# Substitutions in a nanobody against an AB hydrolase-1 domain protein

The target is an AB hydrolase-1 domain-containing protein from Candidatus Curtissbacteria.

Target sequence, possibly a single domain: MFREKRSFKNSRGLNLLAIFEGRNRNSPAVVMCHGFGSSKDSESTSDLAQKLITSGFNVYRFDFTGCGQSEGNLDQCTPNAGLDDLSSAVRNLGKEKFALYGSSYGGFISLMYASGKKITSS

Starting nanobody, numbered sequentially along the chain: QVQLVESGGGLVQAGGSLRLSCAASRSDYSIPLMGWYRQAPGKQRELVADIINEDNIYYADSVKGRFTIARDNAKNTAYLQMNSLKPEDTAVYYCNAVILKVILERLWGQGTQVTVSS

A model of the two together, with the target as the first chain:
């Protein structure tokens, strides 16, 4: 079992907080993206993280800009900010293979990241 | 099988320019992210720039204002325009991409030497 608190900067220079946790560092990692106004430390996020770890995954959970212990204000929690935050988290994770989990806002950001598509007003 | 094909390196004098290219060979996969890392002799590999889309671009502080990254999604190709090159930019430059297969995976190019002489 390992549990690491991490901090890293997004591309806008804001410090974000993360927890990387699991049983075996070589196991596949899941990056958890919380919902709007929530955090990596919410009861639902923490409970799911433990279930994923029990199922053999490593879990990387972080606080988006303006949420939880991360810097910024909630009004900065835009789609582009979320993509920047997620991309910065993936850089900090440093793993060659990973999956995304997202809830609400985090689900939207995860899908936009994975699709490779630009966020547009259309 | 997807591979990253790199080109554009070489020898250039300080103040000069080079353009690196990185094309994903045969990809039906989504490519969320493309970018470059570099590794100078005796140093750790460092991220230079990466791009999701034109609104989500990262540059290392050491290259901001001098390097520009762009991607052409129709060709699954990224470009790194390197202007005002300095001897400190001398390194092997590795293309990196994140692709979606069953899960997300990183791919690495073979590396391209960039040498900037005084």
């Amino acid at each position: 079992m390992f549990r690491e608190k991490r901090s890293f900067k997004n591309s806008r220079g804001l410090n974000l907080l993360a927890i990387f946790e699991g049983r075996n560092r070589n196991s596949p990692a899941v990056v958890m993206c919380h919902g709007f106004g929530s955090s990596k430390d919410s009861e639902s996020t923490s409970d799911l993280a433990q279930k994923l770890i029990t199922s053999g995954f490593n879990v990387y959970r972080f606080d988006f800009t303006g949420c939880g212990q991360s810097e910024g204000n909630l009004d900065q929690c835009t789609p582009n900010a979320g993509l920047d935050d997620l991309s910065s988290a993936v850089r900090n994770l440093g793993k060659e293979k990973f999956a995304l989990y997202g809830s609400s806002y985090g689900g939207f950001i995860s899908l936009m990241y994975a699709s490779g598509k630009k966020i547009t007003s259309s | 099988q997807v591979q990253l094909v790199e080109s554009g390196g070489g020898l250039v004098q300080a103040g000069g320019s080079l353009r690196l290219s990185c094309a994903a060979s045969r990809s039906d996969y989504s490519i969320p992210l493309m970018g470059w890392y570099r590794q100078a002799p005796g140093k750790q590999r460092e991220l230079v720039a990466d791009i999701i889309n034109e609104d989500n671009i990262y540059y290392a502080d050491s290259v901001k204002g001098r390097f520009t990254i762009a991607r052409d999604n129709a060709k699954n190709t990224a470009y790194l325009q390197m202007n005002s090159l300095k001897p400190e930019d001398t390194a092997v430059y590795y293309c990196n991409a994140v692709i979606l297969k069953v899960i997300l995976e990183r791919l690495w190019g073979q590396g391209t030497q960039v040498t900037v002489s005084s």

All structures here are computed rather than measured, so every effect on binding is a prediction.

## CDR3 and CDR1

Predict the outcome of L104Y, in the binder's CDR3, on complex formation with the target.

Result: Complex formation is predicted to be favoured. Like leucine, tyrosine makes a backbone hydrogen bond with target F98 and lies against target F98, L100 and Y113. It also reaches target A114, as does the binder's own L100, so the larger ring probably fills this hydrophobic patch better. This variant becomes the current lead.

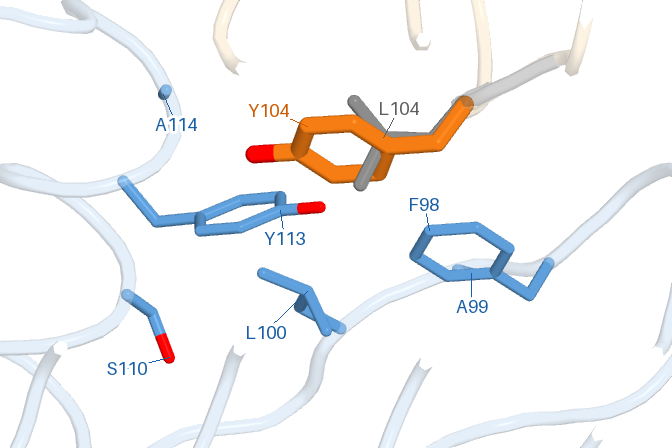
L104Y, with the old side chain gray, the new one orange, and target residues including F98, L100, Y113 and A114 blue. Only one of the repeated predictions is pictured each time, with dashes for its possible hydrogen bonds; the discussion ignores those that don't recur across predictions.

Is it true that P32E in CDR1 and R106S in CDR3 would leave binding unaffected?

Result: No, predicted binding drops sharply. In the current lead, P32 rests on target Y113, while R106 lies against target E96 and pairs with its backbone. The variant cannot be placed reliably on the target, and neither substitution can be singled out. Both are discarded.

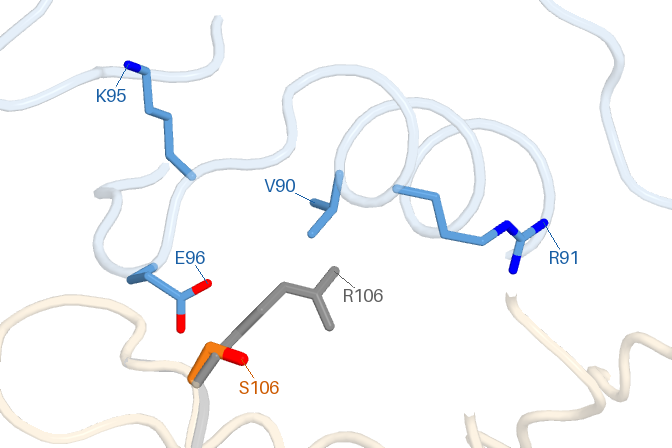
R106S laid onto the earlier design's pose, near target V90, R91, K95 and E96.

Evaluate the effect of S30H and L33E, both in CDR1, on affinity for the target.

Result: Predicted affinity increases. L33 only grazes target S87 and Y113, whereas E33 hydrogen-bonds to both, packs against Y113 and forms a salt bridge with target R91. H30 gives up serine's hydrogen bond to the target A114 backbone. The glutamate's polar network is the likelier source of the gain, though this pair does not isolate it. Both substitutions join Y104 in the current lead.

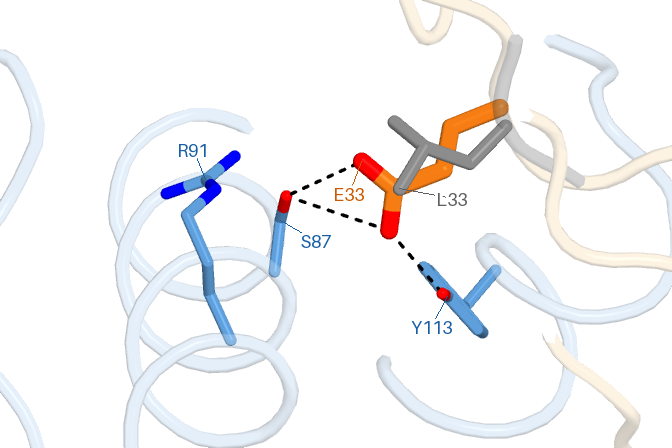
L33E beside target S87, R91 and Y113.

Predict how E33G in CDR1 and Y104N in CDR3 together affect complex formation.

Result: Complex formation is predicted to be strongly disfavoured, and no dependable bound arrangement emerges. Glycine cannot supply glutamate's bonds to target S87, R91 and Y113, and asparagine is small and polar for the patch around target F98. Either loss could be responsible. The current lead stays.

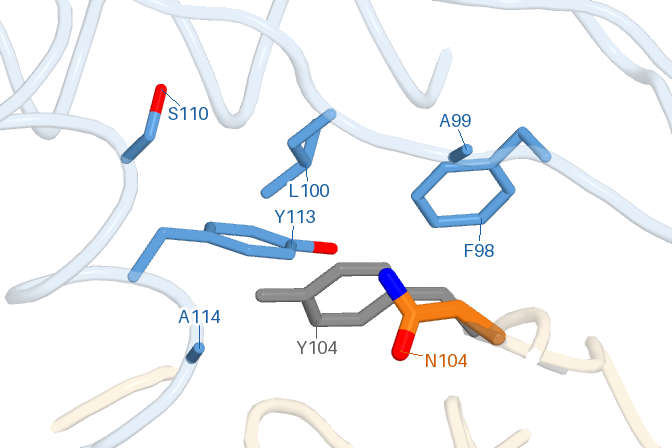
Y104N with target F98, L100, Y113 and A114.

Would the neighbouring CDR3 substitutions I103L and Y104D leave binding unaffected?

Result: No, binding is expected to fall steeply. Binder residue 103 shifts from target K97 to F98 and A99. D104 holds on to target F98 but loses L100, Y113 and A114. A short, charged side chain plausibly suits this nonpolar surface poorly, although the substitutions are not separated here. Neither is kept.

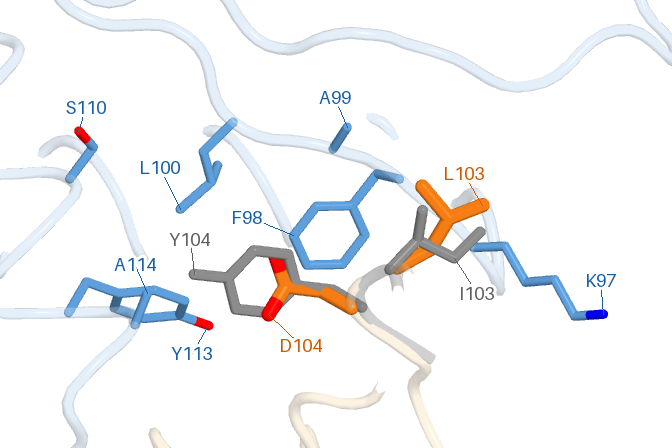
Y104D and I103L near target K97, F98, A99, L100 and Y113.

## CDR2 and the CDR3 strand

Evaluate the effect of N56Y, in CDR2, on affinity.

Result: Predicted affinity decreases. N56 hydrogen-bonds to the backbone of target N80 and sits against L83. Tyrosine instead bonds to target S11 and leans on N80 and D84. These new contacts apparently do not make up for the fit of the compact amide, so N56 stays.

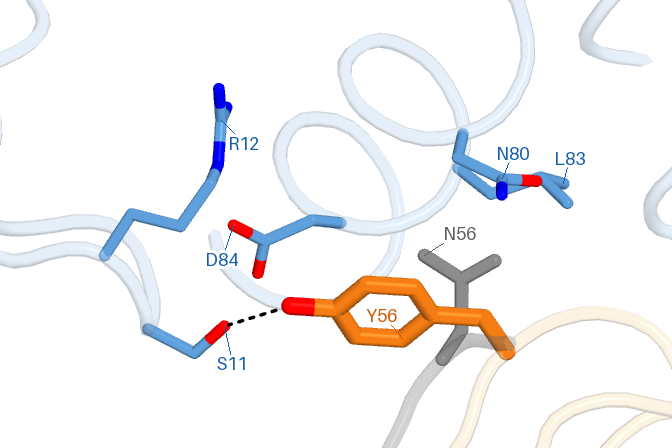
N56Y among target S11, N80, L83 and D84.

Predict the outcome of D55S in CDR2 with I103T in CDR3.

Result: Complex formation is predicted to be disfavoured. Serine loses the salt bridge from D55 to target K118. Threonine loses isoleucine's packing against target K97 and only brushes F98 and A99. The missing charge, the smaller nonpolar surface or both may matter, and the current lead is unchanged.

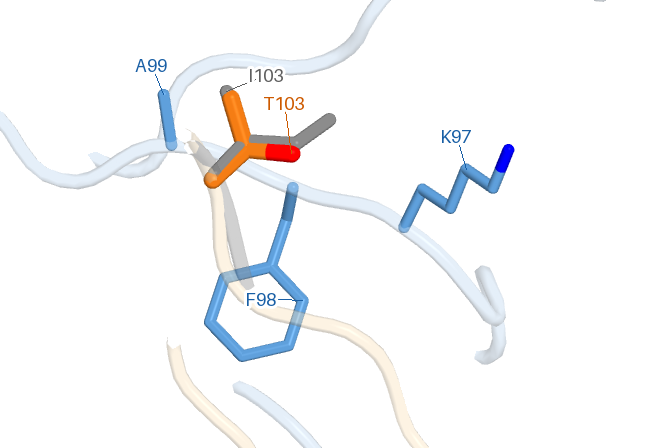
I103T beside target K97, F98 and A99.

Is it true that R106D, in CDR3, would leave binding unaffected?

Result: No, modelled binding drops greatly. Aspartate keeps the backbone pairing and packing with target E96, so its own contacts do not explain the drop, though binder W108 loses its hydrogen bond to E96. A reasonable inference is that replacing a positive charge with a negative one beside this glutamate creates repulsion. R106 is retained.

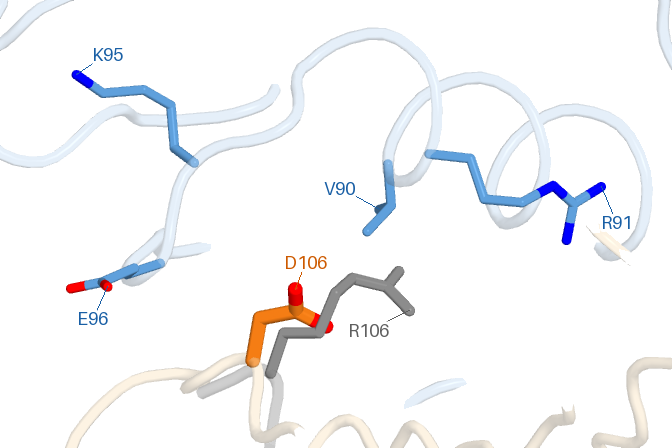
R106D near target V90, R91, K95 and E96.

## Around target F98 and Y113

Evaluate the effect of Y104F, in CDR3, on affinity.

Result: No discernible effect on affinity is predicted. Phenylalanine reproduces the backbone bond to target F98 and the packing against F98, L100, Y113 and A114. This suggests that the ring does the work and the hydroxyl adds little. The current lead keeps Y104.

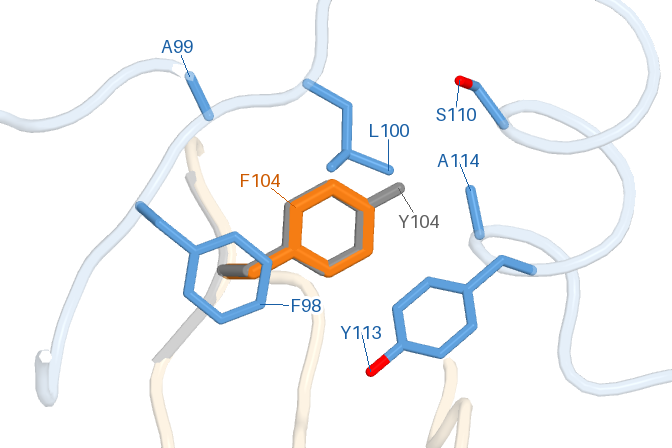
Y104F against target F98, L100, Y113 and A114.

Predict what P32K in CDR1 and V98I in CDR3 do to complex formation.

Result: Complex formation is predicted to be heavily disfavoured. K32 still meets target Y113 and adds packing and a hydrogen bond at A114, while binder I98 keeps target F98 but loses Y113. These contacts hardly account for so large a decline. Lost proline rigidity or crowding by isoleucine might contribute. Neither substitution is adopted.

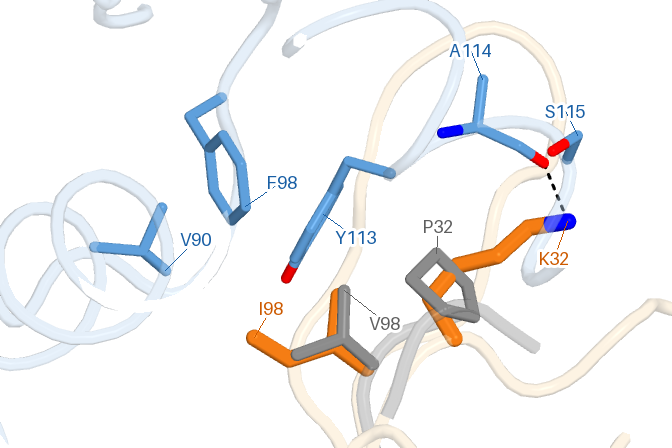
P32K and V98I with target F98, Y113, A114 and S115.

Would D28I in CDR1, combined with Y104F in CDR3, leave binding unaffected?

Result: Yes, predicted binding is essentially unaffected. Binder position 28 makes no lasting contact with the target as either residue, and F104 again covers the same surface as tyrosine. The current lead stands.

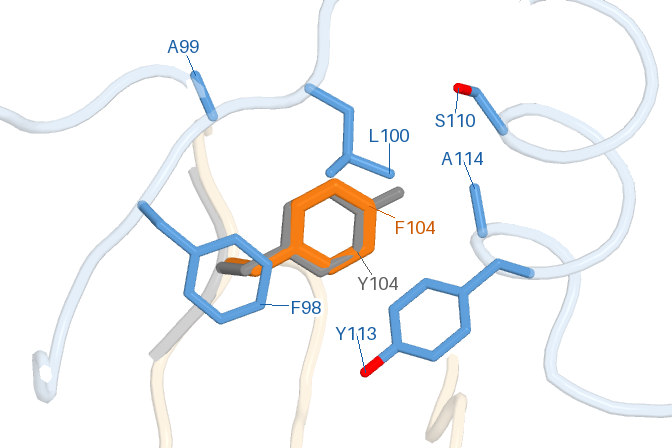
Y104F beside target F98, L100, Y113 and A114.

## CDR2 and CDR3 side chains

Evaluate the effect of N56G, in CDR2, on affinity.

Result: Predicted affinity decreases markedly. Glycine loses the hydrogen bond to target N80 and the contact with L83, and it may also loosen the loop. Since tyrosine fares poorly too, asparagine's particular size and bonding geometry seem to matter. N56 remains.

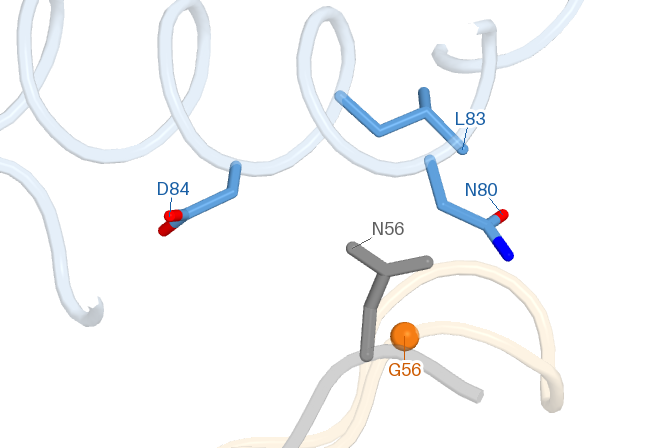
N56G near target N80, L83 and D84.

Predict the outcome of Y58L in CDR2 with I103L in CDR3.

Result: The pair is predicted to leave complex formation about the same. L58 preserves the contact with target S11, and L103 trades target K97 for F98 and A99. This tolerance points to Y104D as the main problem in the earlier variant containing I103L. Neither leucine is carried forward.

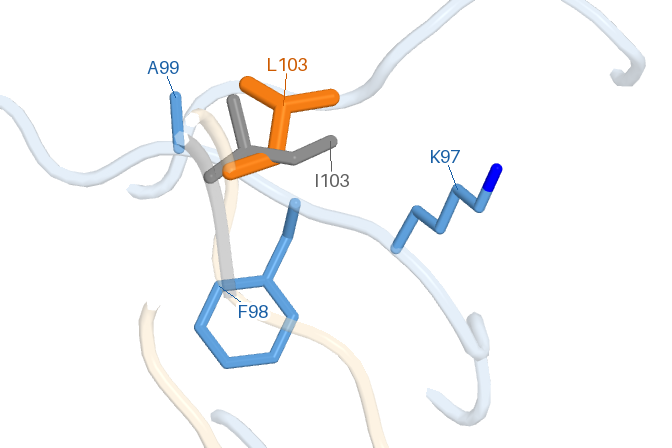
I103L beside target K97, F98 and A99.

Is it true that D55Y in CDR2 and Y104E in CDR3 would leave binding unaffected?

Result: No, binding is predicted to drop. Y55 forfeits the salt bridge to target K118 and scarcely reaches N80. E104 retains target F98 and L100 but loses Y113 and A114, placing a charge on a hydrophobic surface. Either change could contribute, and both are set aside.

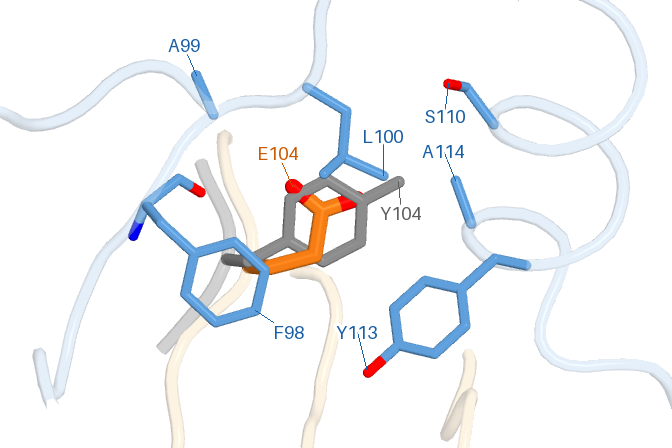
Y104E with target F98, L100, Y113 and A114.

## CDR1 and the CDR3 strand

Evaluate the combined effect of E33A in CDR1 and Y104L in CDR3 on affinity.

Result: Computed affinity falls a long way. Alanine loses the bonds to target S87, R91 and Y113, while leucine gives up target A114. Because the starting design already accommodates L104, the loss of glutamate's network is the stronger suspect, though it is not tested alone. The current lead holds.

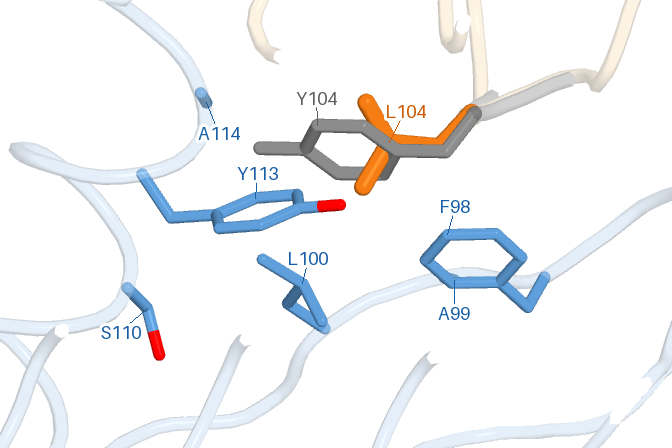
Y104L against target F98, L100, Y113 and A114.

Predict the outcome of Y104V, in CDR3, on complex formation.

Result: Complex formation is predicted to be strongly disfavoured. Valine keeps the backbone bond and touches target F98 and L100, but falls short of Y113 and A114. Binder V98 also loses target F98. Hydrophobic character alone appears insufficient without the reach or shape to span the patch. Y104 stays.

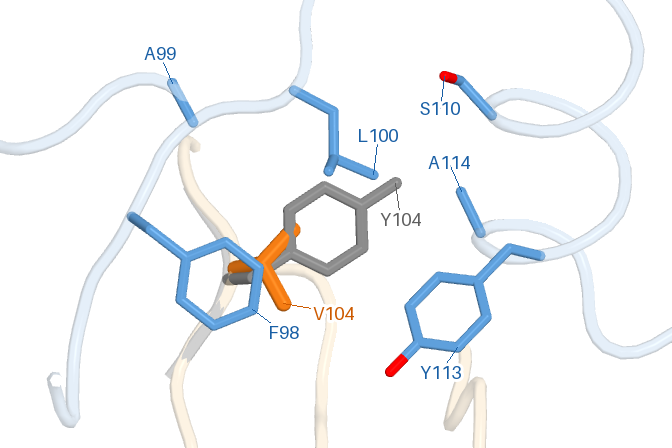
Y104V near target F98, L100, Y113 and A114.

Would E105Q, in CDR3, leave binding unaffected?

Result: Yes, essentially no change in binding is predicted. Glutamine lies against target K97 just as glutamate does, so the negative charge seems dispensable. Binder W108 loses its hydrogen bond to target E96 without evident cost, making that bond a weak explanation for declines elsewhere. The current lead keeps E105.

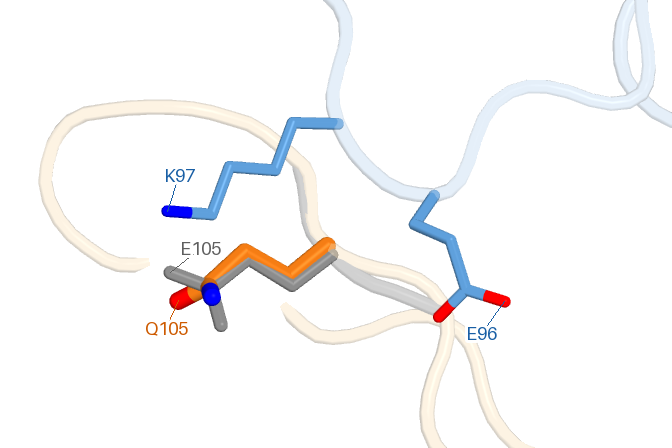
E105Q beside target E96 and K97.

Evaluate the effect on affinity of H30S in CDR1 with Y104L in CDR3.

Result: Predicted affinity shows no discernible change. L104 loses target A114, while S30 hydrogen-bonds to the backbone of target A114, S115 and G116, perhaps compensating. This variant differs from the start only by L33E, which supports glutamate as a major source of improvement and shows that a ring at 104 is not essential. The current lead is retained.

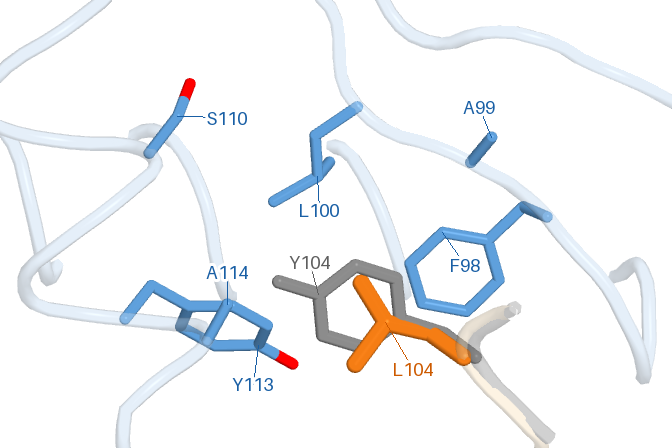
Y104L with target F98, L100, Y113 and A114.

Predict how E33D in CDR1 and E105D in CDR3 affect complex formation.

Result: Complex formation is predicted to be much less favourable. D105 gains a salt bridge with target K97, but D33 only skims target S87 and Y113 and loses the bridge to R91. Aspartate has the same charge as glutamate but is one carbon shorter, so lost reach at 33 is the likely cause, although D105 cannot be cleared. Neither is kept.

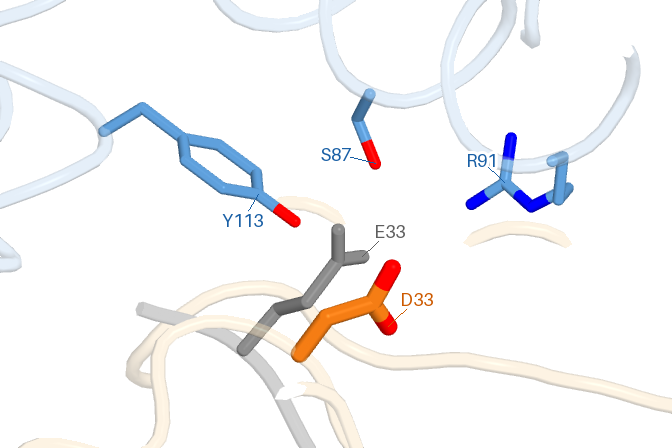
E33D beside target S87, R91 and Y113.

## The whole interface

The best design carries S30H, L33E and L104Y. It is predicted to bind far better than the start, with a confidently modelled interface.

Final sequence: QVQLVESGGGLVQAGGSLRLSCAASRSDYHIPEMGWYRQAPGKQRELVADIINEDNIYYADSVKGRFTIARDNAKNTAYLQMNSLKPEDTAVYYCNAVILKVIYERLWGQGTQVTVSS

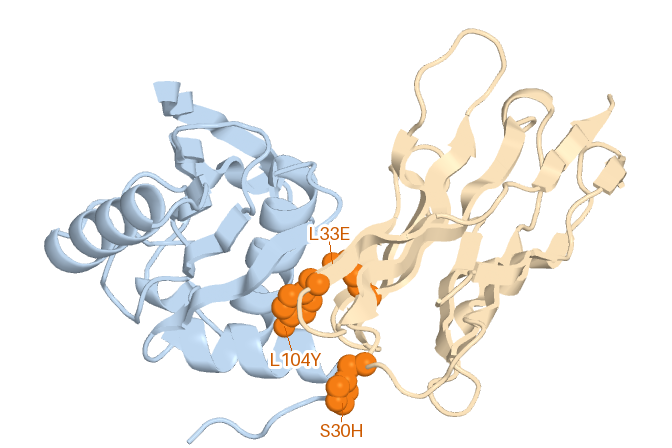
The final complex, with the target pale blue, the binder pale orange and the side chains that differ from the start as orange spheres.

The predictions favour glutamate at binder position 33, long enough to link target S87, R91 and Y113. They also favour a CDR3 backbone paired with target E96 and F98, presenting a large hydrophobic side chain at 104. Tyrosine and phenylalanine serve about equally, and leucine suffices alongside S30 and E33. Asparagine is preferred at binder position 56, against target N80 and L83, and arginine at 106, beside target E96.

Binder P32, D55 and V98 are worth keeping, though the evidence comes only from paired substitutions. There is more freedom at binder positions 28, 58, 103 and 105, which accept isoleucine, leucine, leucine and glutamine respectively. The changes to avoid are a shorter side chain at 33, a small or acidic one at 104, glycine or tyrosine at 56, and a negative charge at 106.